# Side-chain recognition at a helical surface of CEBPZ opposite strand

A lone glutamate interrupts an otherwise largely hydrophobic helical surface on CEBPZ opposite strand, a protein from Euteleostomi. An 84-residue minibinder lies against this surface with two helices. The structures and binding effects described here, however plausible, are computed predictions and have not been measured.

Target sequence: MSPRPLEPLARRLMKGVVMVELLGVFGAYFLFHRMNNSQEFRSSMNTRFPSVLEVYYQSNEWAGIYGIRERDQEAWAAKRD

Starting binder: QQEEEEEEEEEIEELRELIEILKQAIEFASAFAEAATEFAKHLPGPIHNFVPAIIEIESEILQETMERIVEELEEVLEEIEEEQ

The binder's first helix sets Ile21, Ala25, Phe28 and Phe32 along the target from Leu6 to Leu22. On its second helix, Phe50 occupies a pocket lined by the target's Ala28, Leu31, Phe32, Met35, Val52, Val55 and Tyr56. The glutamate, target Glu21, accepts a hydrogen bond from binder Ser59 and lies close to binder Glu58.

Each variant is compared with the template, the best design up to that point. All swaps are in the binder, and residues belong to the binder unless identified as the target's.

## Glu for Ile47, Ile for Ala53

The variant with glutamate in place of Ile47 and isoleucine in place of Ala53 is predicted to bind more strongly. Glu47 preserves the old contacts with the target's Tyr29, Phe32 and His33 and adds a hydrogen bond to that histidine. Where Ala53 only grazes target Val55, the larger isoleucine rests on both Val55 and Trp62 of the target. Either the polar pairing or the added nonpolar contact could explain the gain. Both swaps enter the template.

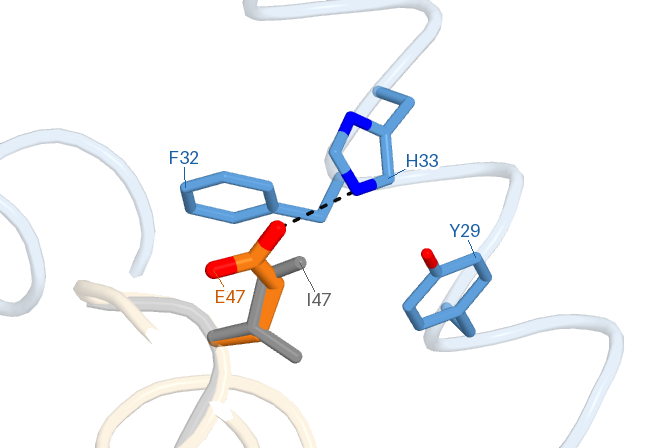
Glutamate in place of Ile47 beside target Tyr29, Phe32 and His33, with the old side chain gray, the new one orange and the target's residues blue. In every panel, a dashed line is a polar contact in that particular model; the text counts only contacts that most of the models share.

## Lys for Phe28, Ala for Pro46

With lysine in place of Phe28 and alanine in place of Pro46, the binder's predicted hold on the target is far weaker. The phenyl ring spans the target's Met14, Val17 and Val18, whereas lysine reaches only the methionine. Pro46, at the start of the second helix, fits against the target's Phe32, Asn60 and Ile65, while alanine finds no lasting partner. Two separate patches thus lose contact at once, and the template stands.

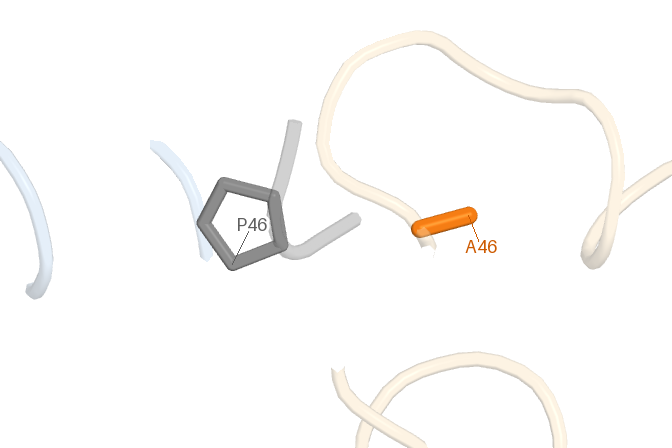
Alanine in place of Pro46, with the old binder laid onto the new pose and no target residue near enough to be drawn.

## Tyr for Phe28, Asn for Phe50, Leu for Ile54

When introduced together, tyrosine in place of Phe28, asparagine in place of Phe50 and leucine in place of Ile54 severely impair predicted binding. No reliable bound arrangement emerges, so the new contacts are unknown. The swaps at 28 and 54 are chemically mild, but asparagine offers a small polar amide to a pocket that previously held an aromatic ring. That makes position 50 the likeliest cause, though it is not tested alone.

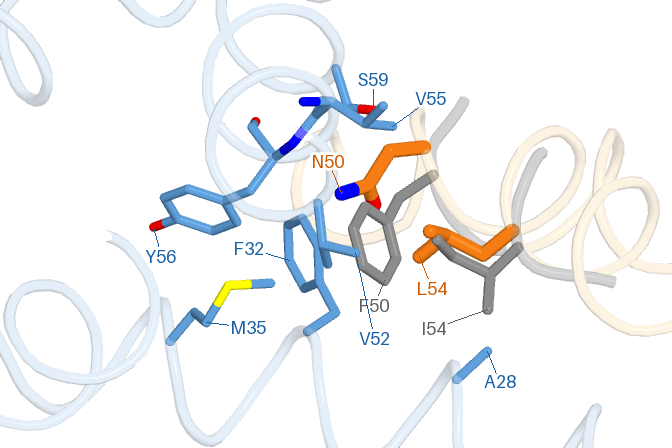
Asparagine in place of Phe50 and leucine in place of Ile54, laid onto the template's pose near target Ala28, Phe32, Met35, Val52, Val55, Tyr56 and Ser59.

## Ala for Pro46, Ile for Val51, Ile for Glu58

For alanine in place of Pro46, with isoleucine in place of both Val51 and Glu58, the computed result is a large loss. The binder again has no trustworthy placement. In the template, Val51 lies against the target's Ala28 and Tyr29, where an extra carbon might crowd the fit. Any relief from removing the charge near target Glu21 fails to rescue a combination that also gives up the proline ring.

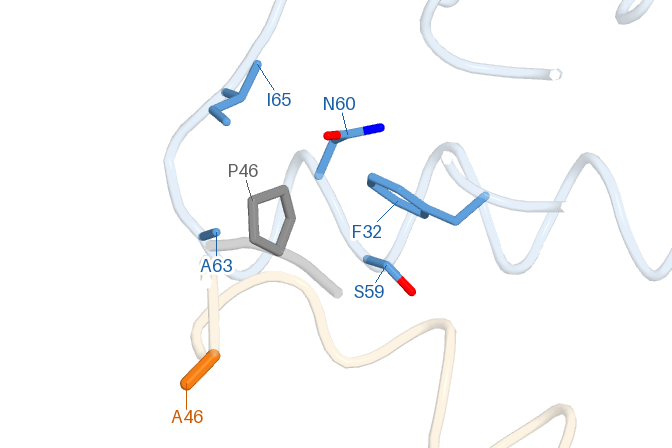
Alanine in place of Pro46, laid onto the template's pose near target Phe32, Ser59, Asn60, Ala63 and Ile65.

## Leu for Glu8, Lys for Phe28

The predicted verdict on leucine in place of Glu8 and lysine in place of Phe28 is little change. Position 8 makes no sustained target contact with either side chain. Lys28 now touches the target's Met14 and Val18, its methylene chain perhaps standing in for part of the ring. This tolerance points toward the proline swap as a source of the earlier loss with Lys28, although the leucine complicates the comparison. Neither swap is kept.

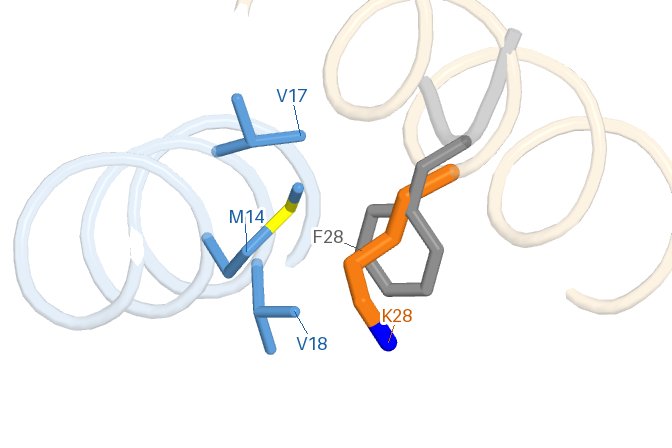
Lysine in place of Phe28, with target Met14, Val17 and Val18.

## Met for Phe50, Pro for Ile54, Asn for Ser59

The variant with methionine in place of Phe50, proline in place of Ile54 and asparagine in place of Ser59 is expected to bind far less strongly. Its position on the target is unresolved. Methionine is hydrophobic but lacks the flat ring that fills the pocket. Proline within a helix removes a backbone hydrogen bond, here just where Ile54 meets target Ala28, and asparagine alters a partner of target Glu21. Any of these could contribute.

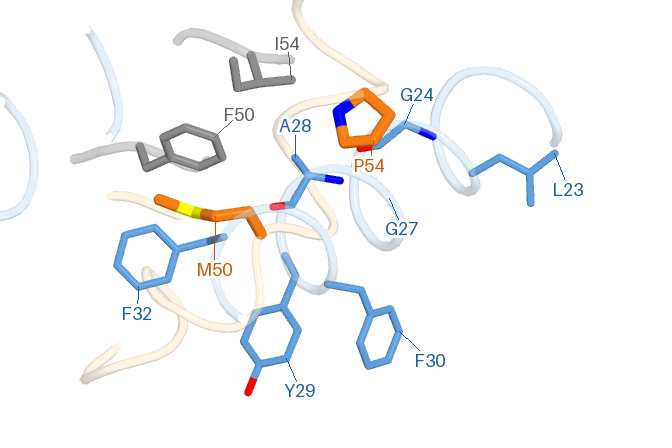
Methionine in place of Phe50 and proline in place of Ile54, laid onto the template's pose near target Leu23, Gly24, Gly27, Ala28, Tyr29, Phe30 and Phe32.

## Leu for Ala25, Ala for Pro46, Arg for Leu62

With leucine in place of Ala25, alanine in place of Pro46 and arginine in place of Leu62, the modelled hold is much weaker. Leu25 adds target Val17 to the alanine's contacts with target Leu13 and Met14, and Arg62 turns a packing contact with target Glu21 into a salt bridge. Against this, Ala46 loses the proline's contacts, Ser59 loses its hydrogen bond, and Met66 leaves target Val17. An attractive charge pair does not guarantee a better interface.

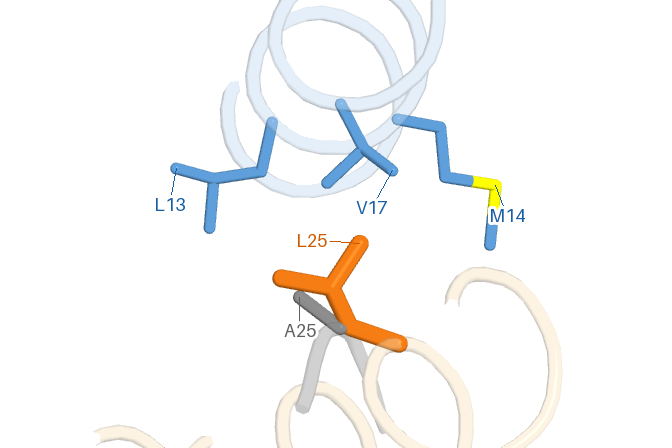
Leucine in place of Ala25, with target Leu13, Met14 and Val17.

## Met for Ile21, Tyr for Ile53, Tyr for Ser59

Introducing methionine in place of Ile21 and tyrosine in place of both Ile53 and Ser59 greatly impairs predicted binding. Met21 keeps target Ala10 but trades target Leu6 for Leu9. Tyr53 retains target Val55 and loses target Trp62, while Tyr59 merely brushes target Glu21, to which serine makes a hydrogen bond. The larger side chains appear to fit less well, despite some new contacts at Pro46.

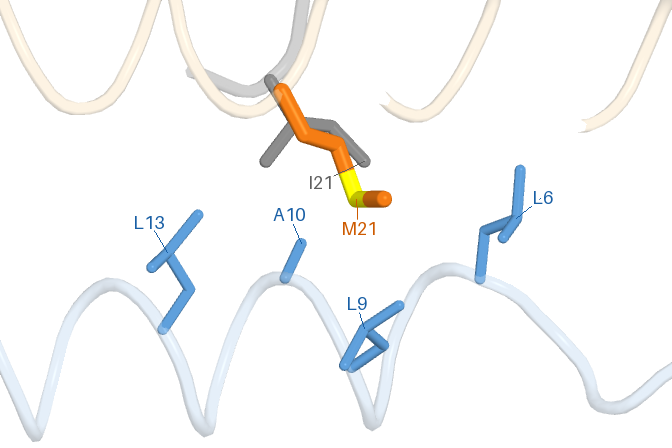
Methionine in place of Ile21, with target Leu6, Leu9, Ala10 and Leu13.

## Arg for Glu17, Asp for Asn49

For arginine in place of Glu17 and aspartate in place of Asn49, the calculation gives a loss relative to the template. Glu17 rests on target Leu6, whereas arginine brings a positive charge near the target's Arg4. Asp49 still lies against the target's Ser59 and Trp62, but the hydrogen bond to that serine's backbone disappears. This fits the chemistry, since an amide can donate to a backbone carbonyl and a carboxylate cannot. Repulsion and the missing bond may both matter.

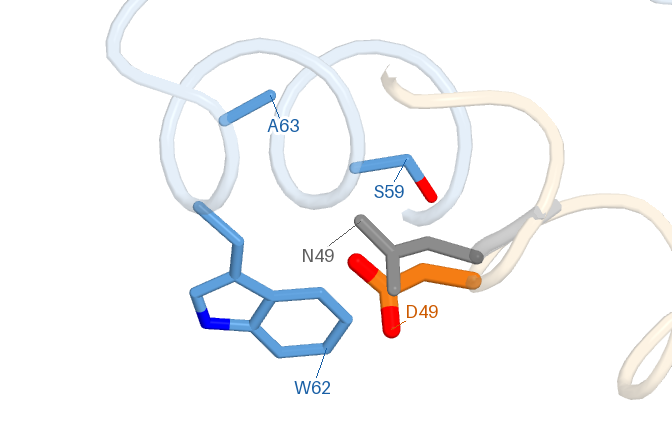
Aspartate in place of Asn49, with target Ser59, Trp62 and Ala63.

## Trp for Phe32, Ile for Phe50

The computed verdict on tryptophan in place of Phe32 and isoleucine in place of Phe50 is strongly detrimental. No dependable complex is found. The binder's Phe32 normally covers the target's Val18, Glu21 and Leu22, a space that may not admit an indole. Isoleucine, shorter than phenylalanine and branched near the backbone, may leave its pocket partly empty. Keeping both positions hydrophobic is not sufficient.

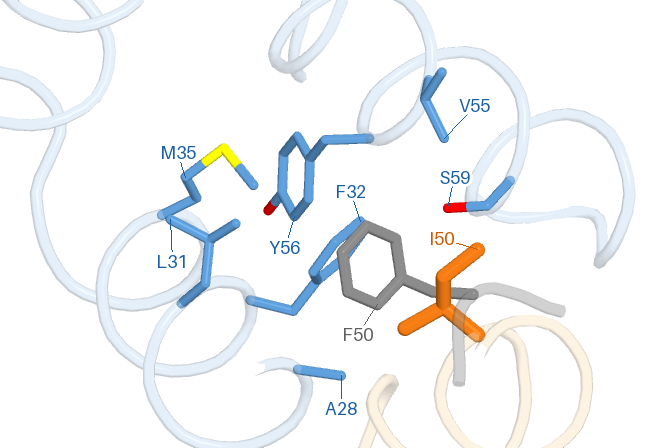
Isoleucine in place of Phe50, laid onto the template's pose near target Ala28, Leu31, Phe32, Met35, Val55, Tyr56 and Ser59.

## Gly for Ala25, Leu for Glu47

The variant with glycine in place of Ala25 and leucine in place of Glu47 is predicted to bind less strongly. Without a methyl group, position 25 only skims the target's Leu13, Met14 and Val17, and glycine also tends to destabilize helices. Leu47 keeps the target's Tyr29 and Phe32 but cannot hydrogen-bond to its His33. Asn49 loses its hydrogen bond too. The result is consistent with a useful polar group at 47, without proving it.

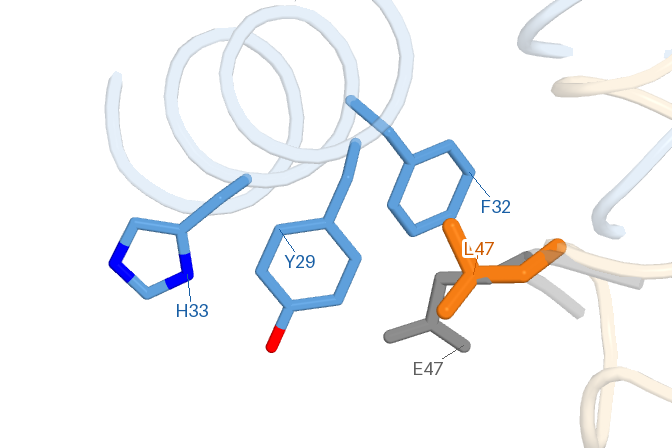
Leucine in place of Glu47, with target Tyr29, Phe32 and His33.

## Tyr for Glu58, Leu for Ser59

With tyrosine in place of Glu58 and leucine in place of Ser59, the predicted hold is weaker. Tyr58 removes the like charge near target Glu21, lies on the target's Val20 and Gly24, and hydrogen-bonds to that valine's backbone. Leu59, however, presents hydrocarbon to the glutamate where serine supplies a hydroxyl, and Met66 loses target Val17. Depriving the carboxylate of its partner plausibly outweighs the tyrosine's new contacts.

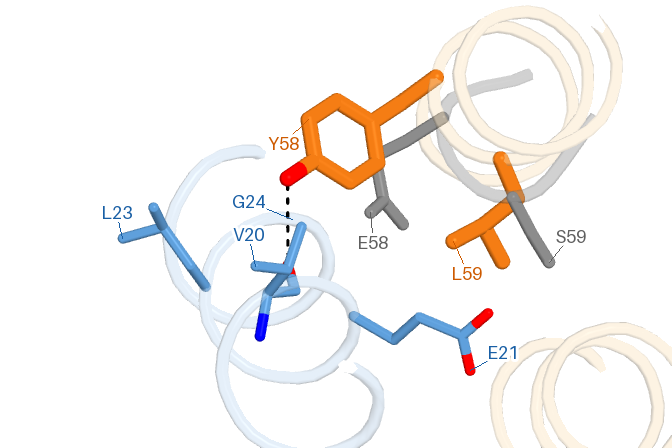
Tyrosine in place of Glu58 and leucine in place of Ser59, with target Val20, Glu21, Leu23 and Gly24.

## Thr for Glu14, Leu for Ala36, Thr for Glu58

Introducing threonine in place of Glu14, leucine in place of Ala36 and threonine in place of Glu58 improves predicted binding. Thr14 settles against target Leu6, which the glutamate hardly reaches. Leu36 turns a marginal contact with target Val25 into packing on that valine and target Glu21. Thr58 only grazes target Gly24, but it removes the nearby like charge while Ser59 keeps its bond. The backbone of Ala33 also gains a hydrogen bond to target Glu21.

Closer packing and reduced repulsion are both reasonable explanations. All three swaps join Glu47 and Ile53 in the template.

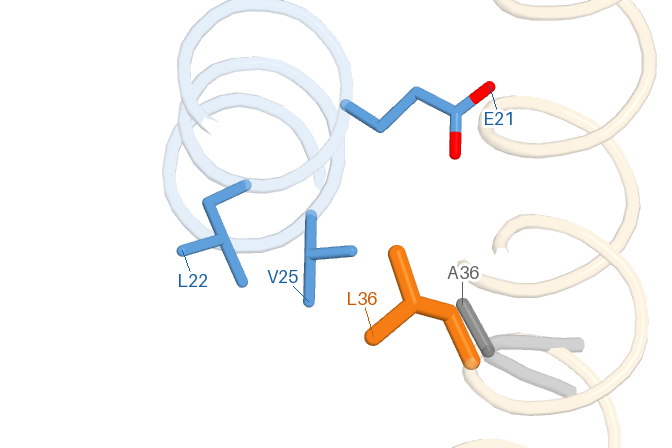
Leucine in place of Ala36, with target Glu21, Leu22 and Val25.

## Leu for Ile55, Ala for Glu82

For leucine in place of Ile55 and alanine in place of Glu82, the computed result is approximate parity. Either isomer at 55 rests on target Val25, and position 82 stays clear of the interface. New contacts from Leu36 to target Leu22 and from Val51 to target Tyr29 bring no evident benefit. The template is unchanged.

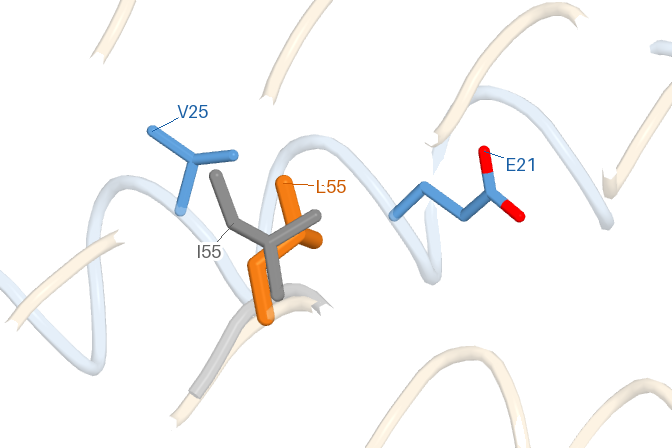
Leucine in place of Ile55, with target Glu21 and Val25.

## Lys for Phe28, Ser for Ala33

The predicted verdict on lysine in place of Phe28 and serine in place of Ala33 is a large loss. Lys28 touches only target Met14, giving up both valines. Ser33 preserves the backbone hydrogen bond to target Glu21, but Ser59 loses its own. Lysine's tolerability at 28 seems to depend on context: it retains target Val18 in the neutral variant and loses it here.

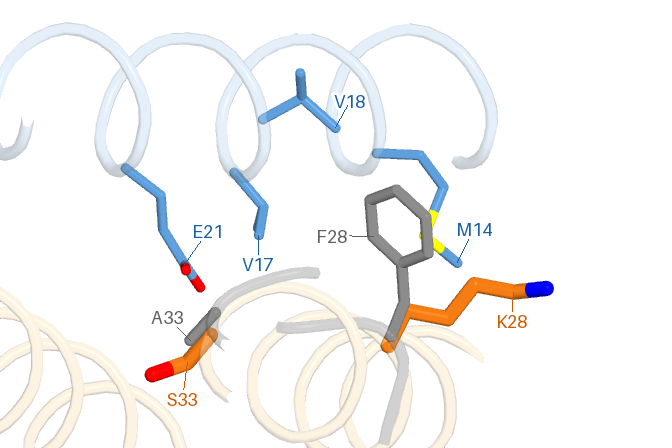
Lysine in place of Phe28 and serine in place of Ala33, with target Met14, Val17, Val18 and Glu21.

## Phe for Ile21, Ser for Phe50

The variant with phenylalanine in place of Ile21 and serine in place of Phe50 is predicted to bind far less strongly. No credible docking results. A ring at 21 may crowd the target's Leu6 and Ala10, while serine is much too small and polar to fill the pocket at 50. Asparagine, methionine, isoleucine and serine at 50 all accompany the same collapse, which strongly implicates the missing ring, although other swaps are always present.

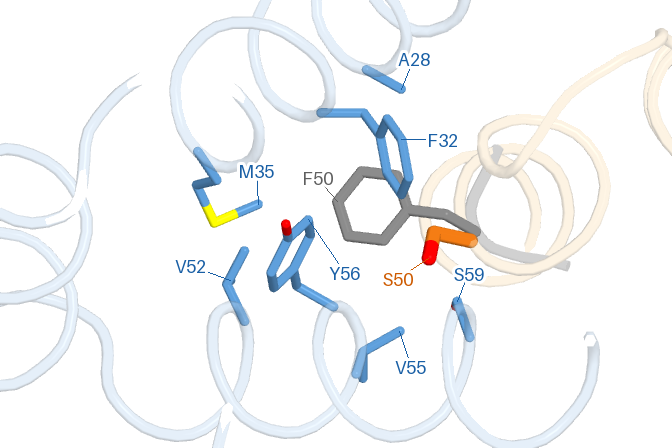
Serine in place of Phe50, laid onto the template's pose near target Ala28, Phe32, Met35, Val52, Val55, Tyr56 and Ser59.

## Lys for Phe28, Ser for Ala33, Ala for Pro46

With lysine in place of Phe28, serine in place of Ala33 and alanine in place of Pro46, the modelled hold is far weaker. The first two swaps already fare poorly together, and adding the third leaves the binder without a well-defined placement. This supports the inference that the proline helps seat the second helix against the target's Phe32, Asn60 and Ile65.

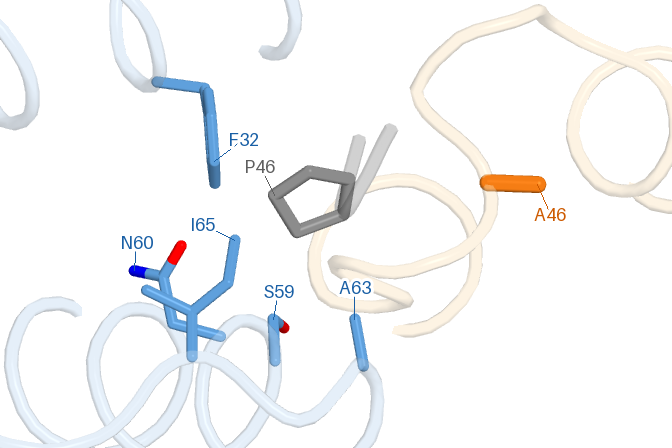
Alanine in place of Pro46, laid onto the template's pose near target Phe32, Ser59, Asn60, Ala63 and Ile65.

## Leu for Ala25, Ile for Ala40, Leu for Ile55

Introducing leucine in place of Ala25, isoleucine in place of Ala40 and leucine in place of Ile55 has little effect on predicted binding. Leu25 again adds target Val17. Ile40 reaches target Val25, which the alanine does not, Leu55 stays on that valine, and His48 gains a hydrogen bond to target Tyr29. Meanwhile Leu36 exchanges the target's Glu21 and Val25 for Leu22, and Glu47 loses its hydrogen bond. Gains and losses appear to cancel, and the swaps are not kept. Leu25 is evidently tolerable here, so it is unlikely to explain by itself the earlier loss alongside Ala46 and Arg62.

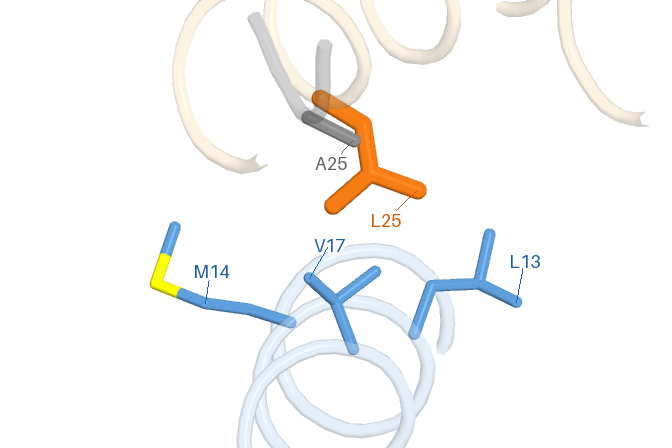
Leucine in place of Ala25, with target Leu13, Met14 and Val17.

## The resulting design

The best design carries Thr14, Leu36, Glu47, Ile53 and Thr58. It is predicted to bind far better than the starting binder, and its interface is modelled with confidence.

Final binder: QQEEEEEEEEEIETLRELIEILKQAIEFASAFAEALTEFAKHLPGPEHNFVPIIIEITSEILQETMERIVEELEEVLEEIEEEQ

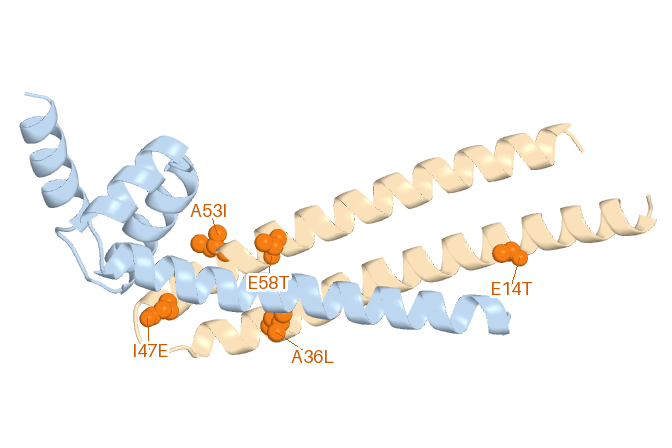
The whole final complex, with the target pale blue, the binder pale orange and the side chains that differ from the start as orange spheres.

## What the target asks of a binder

The predictions favor phenylalanine at 50 in the target's hydrophobic pocket, with proline at 46 nearby. Every variant that replaces either fares far worse. Along the first helix they favor a continuous nonpolar face of Ile21, Ala25, Phe28, Phe32 and Leu36. There is apparently room for leucine at 25, and the ring at 28 is a safer choice than lysine. On the second helix, medium aliphatic side chains suit position 53, against target Val55 and Trp62, and position 55, against target Val25.

Target Glu21 appears best served by a small hydrogen-bond donor, Ser59, and a neutral neighbor such as Thr58. The models also favor Asn49 at the backbone of target Ser59 and Glu47 beside target His33.

The predictions argue against bulk at 59, glycine at 25, proline within the second helix, and like charges near the target's Glu21 or Arg4. These preferences are inferred from combined swaps, but they share a pattern: added contacts tend to pay only when the pocket stays filled and the existing hydrogen bonds survive.